How can a nanobody grip a mostly helical surface where a few hydrophobic side chains lie among many acidic and polar ones? This site on a winged helix-turn-helix transcriptional regulator from Methanocorpusculaceae poses that problem: covering its leucines also takes water away from neighbours that need hydrogen bonds.

Target sequence: MHPAHPSRKSGQNNQRVSALPNLITAYLQENPGAQLYKIVEAVSASRGAVTYQLRTMTAKGVIKVHEETGCRRYYLHSFEYAKDTAVLQIFLENETKSDIIDNLQKTPGLSRKELAARIGIPENTLYRHIAALSDAGILKRKRDGHRWLYTIAEKTETELQ

Starting nanobody: QVQLQESGGGLVQAGESLRLSCAASGGIFSFYNMGWFRQAPGKEREFVASISRSGSTEYAMDFVKGRFTISRDNSKNTLYLQMNSLKPEDTAVYYCAAYIGSRGLNNPEQYYYWGQGTQVTVSS

Predicted structure:
Amino acid sequence: MHPAHPSRKSGQNNQRVSALPNLITAYLQENPGAQLYKIVEAVSASRGAVTYQLRTMTAKGVIKVHEETGCRRYYLHSFEYAKDTAVLQIFLENETKSDIIDNLQKTPGLSRKELAARIGIPENTLYRHIAALSDAGILKRKRDGHRWLYTIAEKTETELQ
Amino acid sequence: QVQLQESGGGLVQAGESLRLSCAASGGIFSFYNMGWFRQAPGKEREFVASISRSGSTEYAMDFVKGRFTISRDNSKNTLYLQMNSLKPEDTAVYYCAAYIGSRGLNNPEQYYYWGQGTQVTVSS
């Protein structure tokens, strides 16, 4: 599984902690703008260990943080930080994510169920993609009765136009 | 707003070659899948070729059959169509188009932005 995994490390959290910078780096390469809780879920480590590692990596200049309205989003430092442009480029390479963005550009304010039907995939599969786009600040949501309606965030809309 | 402008059309004789260009401005060119479509007088607009944002290409098999090559240069925000061995039946207005989704690159209904078109006339 781990091509350069330090195979000799084991026991309590030592092997996970020593591999955390690489796991976090790999995750942020494919999910720029991720929030803490998503990183914790992805690397299967304690929230405290990930938080400490993120602070250490930030201090060393390996990653950077963007905070907006109390929401912290993490990026690799090498990431060209022109706001959402490089994030959007990466997400558009995913067929499902590009189809979500396309459908919302054509018809703002669709629910998760409506998007799933238009794209032709299961709603629970779509959920992960919507979550990733929302965490990156590409999508917004608004309550409409018992459901959420999604739109493209204003800054992303400007870049698409 | 993304704006597309075709150029390079004109009058040529059968068997000659022509290269169409499509300059994009506004938006970020690398976000878009691009396509070429054509419309002869009295006919429906038809698919010619497409190139995805990642560089994957598709061609209309019936009439292009190895004669046309689509390409893009993201550093110049330009889409190209190289047309070789032109025939009188290639006479049409050629349009470039763009959209973001991944499905139906050969379907004109998917394309959100369109150029004004450039006339290609092939005489016998």

All structures and outcomes here are computed predictions of interface quality, untested by experiment. Residues are numbered sequentially along each chain, not by an antibody scheme, and every mutation is in the binder.

## Variant 1

Problem: What do Y99→F and E109→D do in CDR3?

Solution: The pair is predicted to be advantageous and becomes the running best. Without the hydroxyl, F99 still grazes target D102 and now also K106, while position 109 has no lasting contact either way. Binder R53 replaces S102 in hydrogen bonding to target S98, so the benefit may be indirect. Neither mutation can be credited alone.

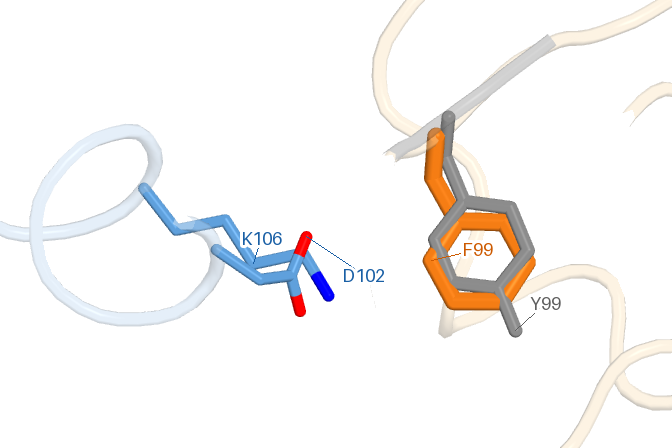
Y99→F, with the old side chain gray, the new one orange, and target D102 and K106 blue. Here and below, any dashes link polar atoms that lie close in one sampled model; only those that persist from model to model count as bonds in the text.

## Variant 2

Problem: How do G27→W and I28→L fare in CDR1?

Solution: They are predicted to be damaging. L28 keeps the contact with target T85, but W27 trades a backbone hydrogen bond to target Q161 for packing. Binder S30 and F31 each lose a contact too, suggesting a disturbed loop.

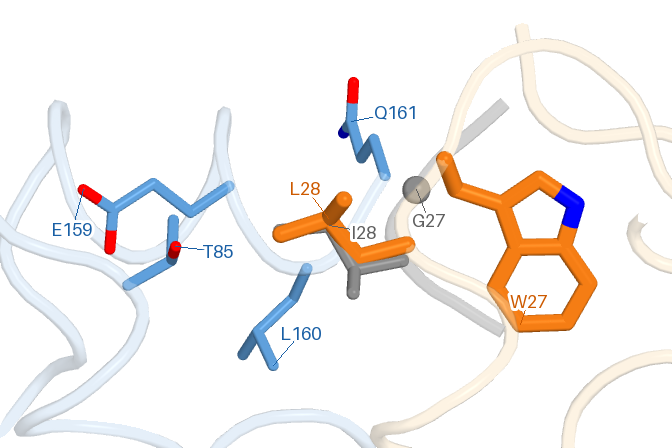
G27→W and I28→L beside target T85, E159, L160 and Q161.

## Variant 3

Problem: What if CDR1 takes S30→H and F31→K?

Solution: Severe damage is predicted, with no reliable placement on the target. S30 had hydrogen bonded to target Q89, and F31 had nestled against target L88, L92 and L160. A charge probably suits those leucines poorly, though either mutation could be responsible.

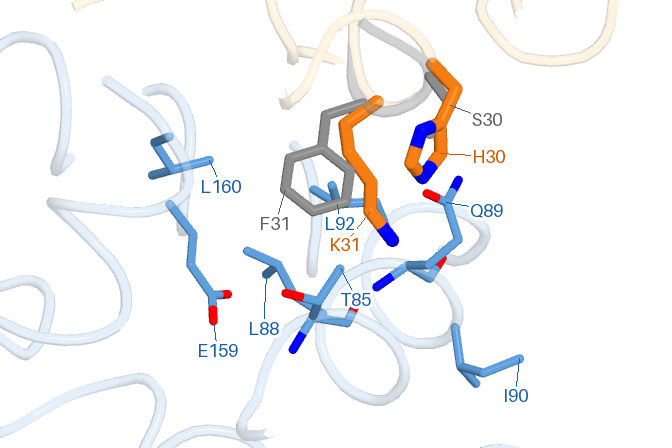
S30→H and F31→K laid onto the earlier pose, near target L88, Q89, L92 and L160.

## Variant 4

Problem: Does Y112→L in CDR3 help or hurt?

Solution: It is predicted to be advantageous and joins the running best. Tyrosine lay against target Q105 and K106 and hydrogen bonded to the Q105 backbone; leucine keeps only the Q105 packing. These losses do not explain the gain, although binder I28 also moves from target T85 to E159.

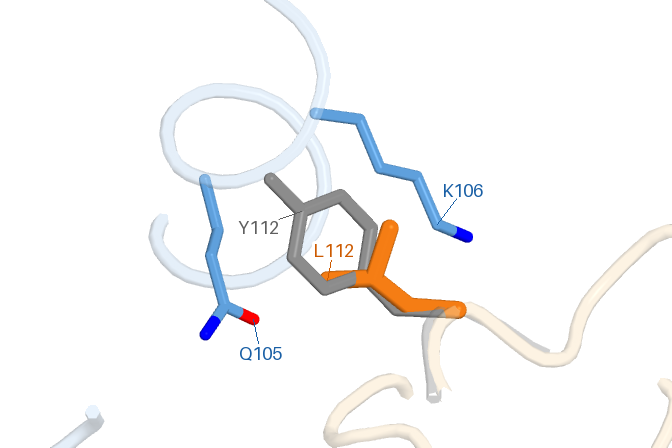
Y112→L beside target Q105 and K106.

## Variant 5

Problem: What follows from L112→W at the same position?

Solution: Tryptophan is predicted to be strongly damaging. It rests on target K106 instead of Q105, while binder V2 and I28 lose hold of target Q161 and E159. The bulky ring may nudge the binder away from the target's C-terminus.

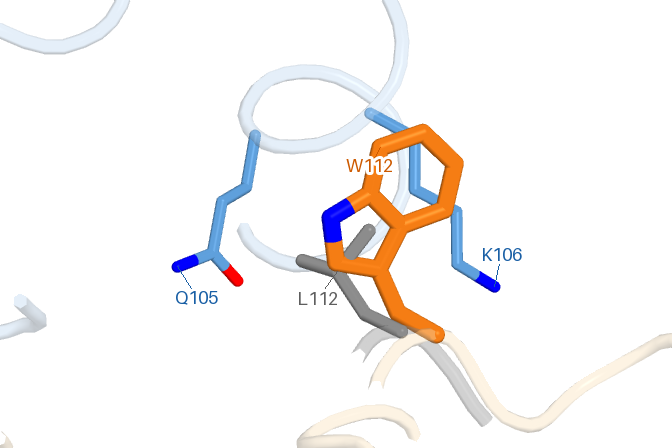
L112→W beside target Q105 and K106.

## Variant 6

Problem: How does Y32→G in CDR1 combine with G101→R in CDR3?

Solution: The combination is predicted to be severely damaging, leaving no trustworthy complex. Y32 had hydrogen bonded to target Q105 and the L160 backbone, while G101 skimmed target S98, D99 and D102. Lost bonds, crowding or both could be the cause.

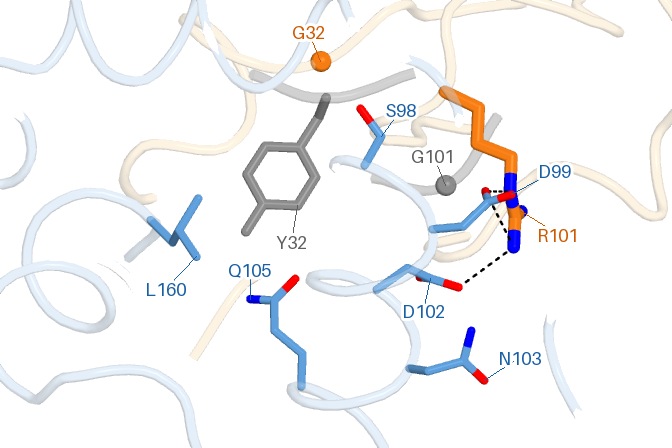
Y32→G and G101→R with target S98, D99, D102, Q105 and L160.

## Variant 7

Problem: What does the smaller, polar side chain of I28→T bring to CDR1?

Solution: The prediction is advantageous, and T28 enters the running best. Isoleucine packed against target E159 and bonded to it backbone to backbone. Threonine drops the packing but still bonds to that backbone, and may better suit such polar surroundings. Binder R103 also gains a hydrogen bond to the target I119 backbone.

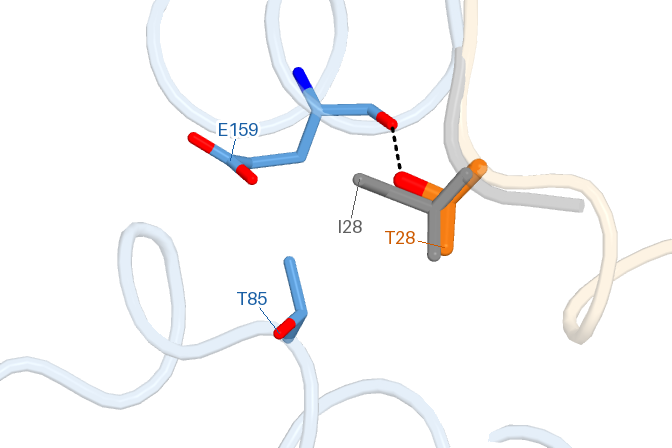
I28→T near target T85 and E159.

## Variant 8

Problem: What does Y32→G do by itself?

Solution: Alone, it is predicted to be strongly damaging. The hydrogen bonds to target Q105 and L160 vanish, the binder shifts, and its F31 leaves target T85 and L88. Tyrosine appears to hold CDR1 in place.

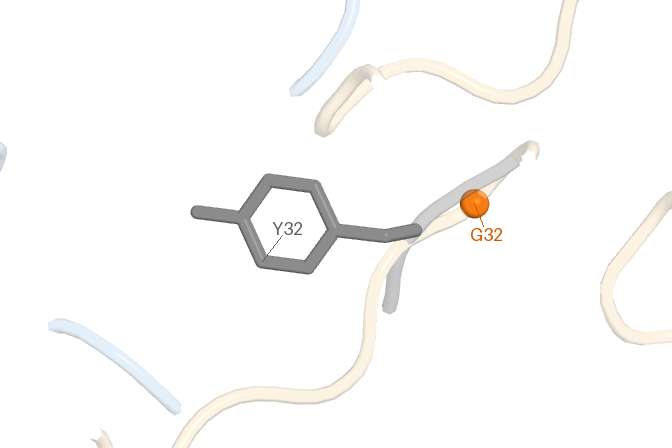
Y32→G with the old binder laid onto the new pose and no target residue close enough to draw.

## Variant 9

Problem: And what about Y32→L?

Solution: Leucine is predicted to be damaging, though less so than glycine. Its side chain cannot hydrogen bond to target Q105 or L160 and finds no stable contact. Its bulk may preserve some of the loop's shape.

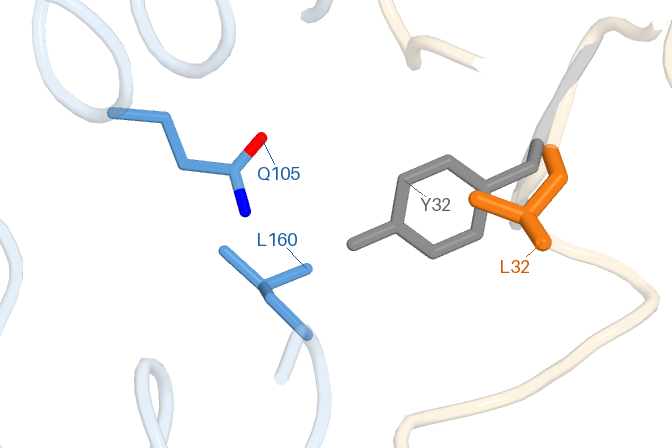
Y32→L near target Q105 and L160.

## Variant 10

Problem: How does CDR3 respond to G101→P?

Solution: Proline is predicted to be severely damaging, and no dependable pose emerges. Glycine only brushed target S98, D99 and D102, but that approach may need its small size or backbone freedom, both of which proline removes.

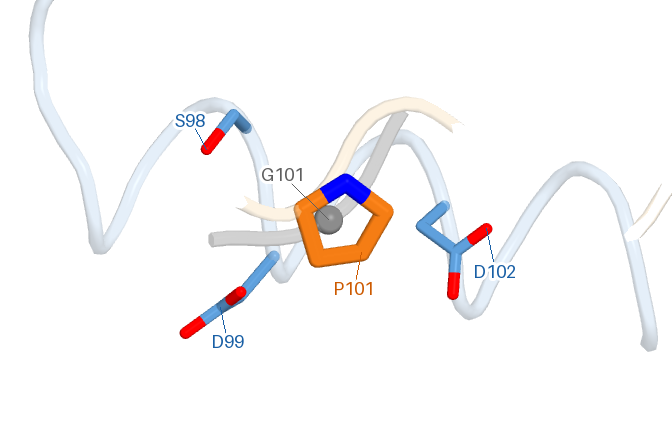
G101→P beside target S98, D99 and D102.

## Variant 11

Problem: What happens when L112→A shortens this CDR3 side chain?

Solution: The result is predicted to be strongly damaging. Leucine in the running best lies against target Q105 and K106, whereas alanine scarcely reaches K106. Since tyrosine and tryptophan also trail leucine, a medium size seems to fit best.

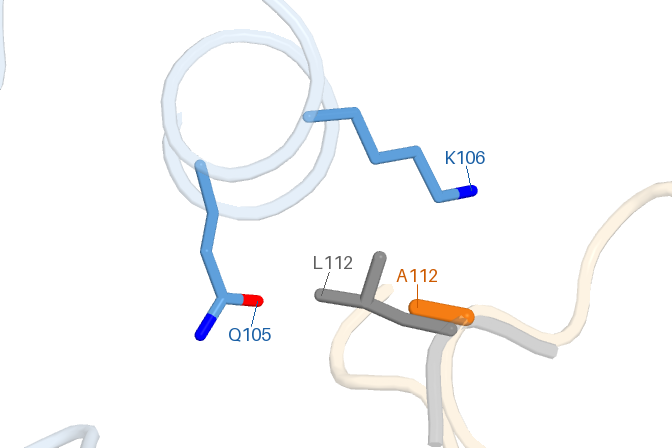
L112→A beside target Q105 and K106.

## Variant 12

Problem: What is the effect of R53→Y in CDR2?

Solution: Heavy damage is predicted. Arginine lay along target L92 and E93, hydrogen bonding to the L92 backbone and to S98. Tyrosine retains only the E93 contact, and binder Y32 loses its bond to target Q105. A rigid, neutral ring probably cannot follow arginine's path.

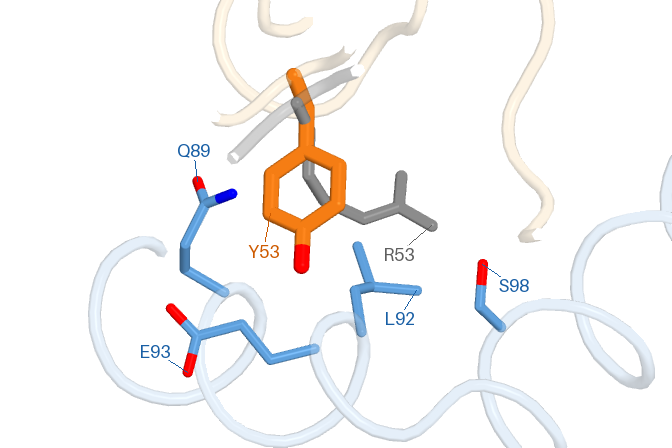
R53→Y among target Q89, L92, E93 and S98.

## Variant 13

Problem: How does R53→S compare with the running best?

Solution: Serine is predicted to be damaging. It gives up all of arginine's contacts but leaves the remaining interface intact, which may be why it costs less than tyrosine.

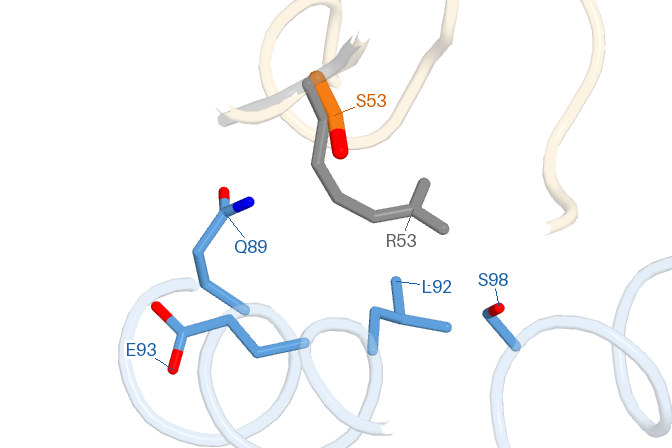
R53→S with target Q89, L92, E93 and S98.

## Variant 14

Problem: What comes of G101→D in CDR3?

Solution: Aspartate is predicted to be severely damaging, with no credible docking. Its charge could repel target D99 and D102, but neutral proline also fails, so lost space or flexibility is the more general inference.

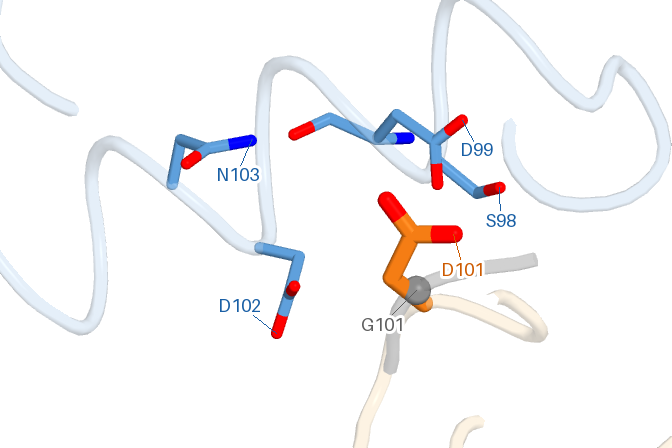
G101→D laid onto the earlier pose, beside target S98, D99, D102 and N103.

## Variant 15

Problem: Is I100→H in CDR3 a gain or a loss?

Solution: It is predicted to be strongly damaging. Isoleucine sat against target S98, I101 and D102; histidine instead touches target L160 and hydrogen bonds to Q105. Binder V2, T28 and F31 lose contacts near the target's C-terminus, and the new bonding apparently cannot compensate.

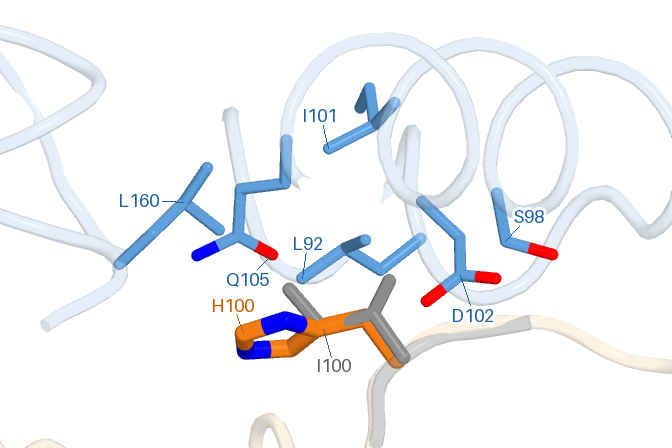
I100→H among target S98, I101, D102, Q105 and L160.

## Variant 16

Problem: What results from pairing R53→M in CDR2 with G101→H in CDR3?

Solution: The pairing is predicted to be severely damaging, and the binder's position becomes uncertain. Methionine cannot supply arginine's hydrogen bonds to target L92 and S98, and histidine may crowd the helix that glycine skimmed. Their shares cannot be separated.

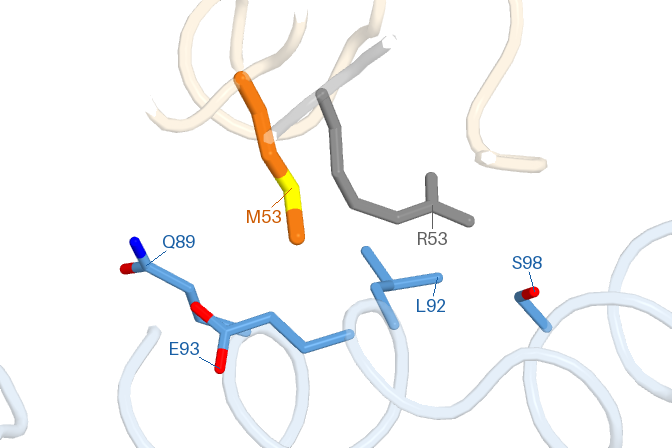
R53→M near target Q89, L92, E93 and S98.

## Variant 17

Problem: How does Y32→G fare alongside S54→H in CDR2?

Solution: Together they are predicted to be severely damaging, yielding no convincing complex. S54 only grazed target E93. Removing Y32 is already very costly alone, so this says little about histidine.

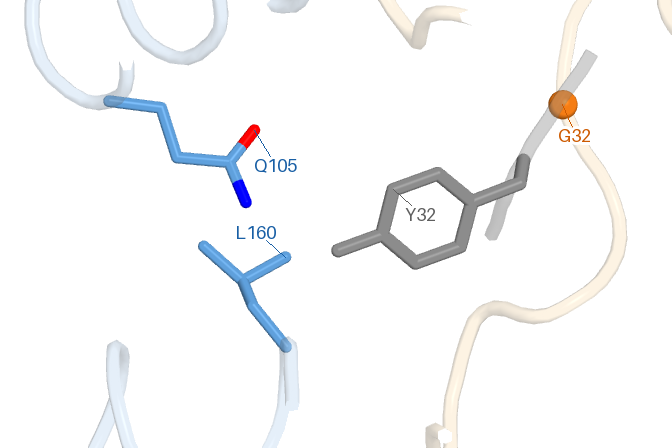
Y32→G near target Q105 and L160.

## Variant 18

Problem: What does the extra methyl group of S102→T do in CDR3?

Solution: Threonine is predicted to be damaging. It keeps serine's packing against target E95 and its hydrogen bonds to D99, and adds packing against D99. The contacts do not explain the decline.

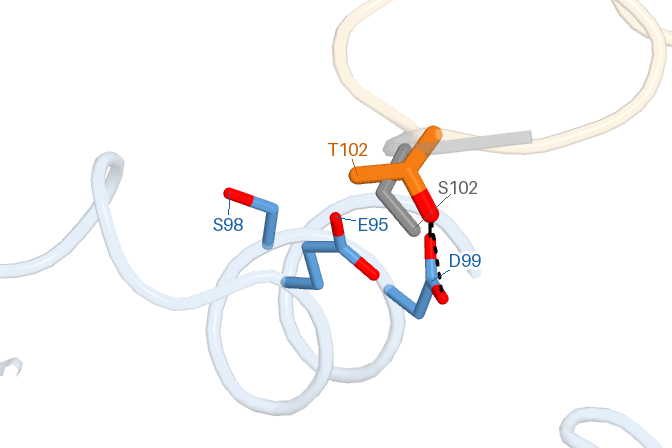
S102→T beside target E95, S98 and D99.

## What this target wants

The overall best is variant 7, which carries I28→T, Y99→F, E109→D and Y112→L. Its interface is confidently modelled and predicted to be far better than the starting one.

Final sequence: QVQLQESGGGLVQAGESLRLSCAASGGTFSFYNMGWFRQAPGKEREFVASISRSGSTEYAMDFVKGRFTISRDNSKNTLYLQMNSLKPEDTAVYYCAAFIGSRGLNNPDQYLYWGQGTQVTVSS

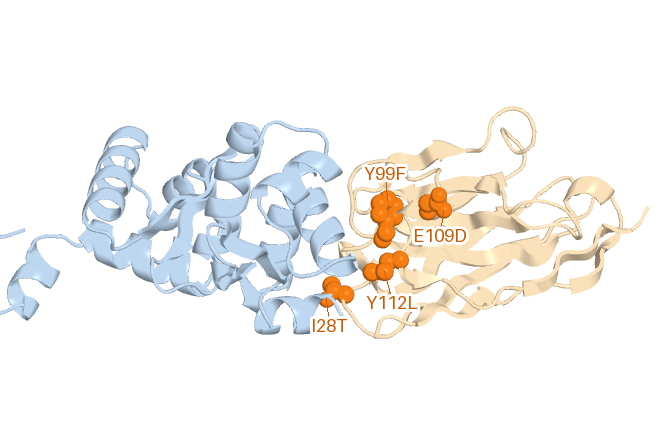
The final complex, with the target pale blue, the binder pale orange and the mutated side chains as orange spheres.

In the binder's CDR1, the predictions favor a small polar T28 beside target E159 and a tyrosine at 32 bridging target Q105 and L160. They also favor keeping S30 on target Q89 and aromatic F31 on the leucine patch, although these two are tested only together. In CDR2, they favor R53, a long hydrogen bond donor reaching target L92 and S98.

In CDR3, the preferred residues are hydrophobic I100 against the target helix, glycine at 101, serine at 102 bonding to target D99, and medium-sized L112 on target Q105 and K106. F99 and D109 are supported only as a pair.

The predictions argue against adding a side chain at 101, removing the hydrogen bonding groups at 32 or 53, placing histidine at 100, or making 112 much larger or smaller. A new contact is no guarantee of improvement, so judge each mutation by what happens across the whole interface.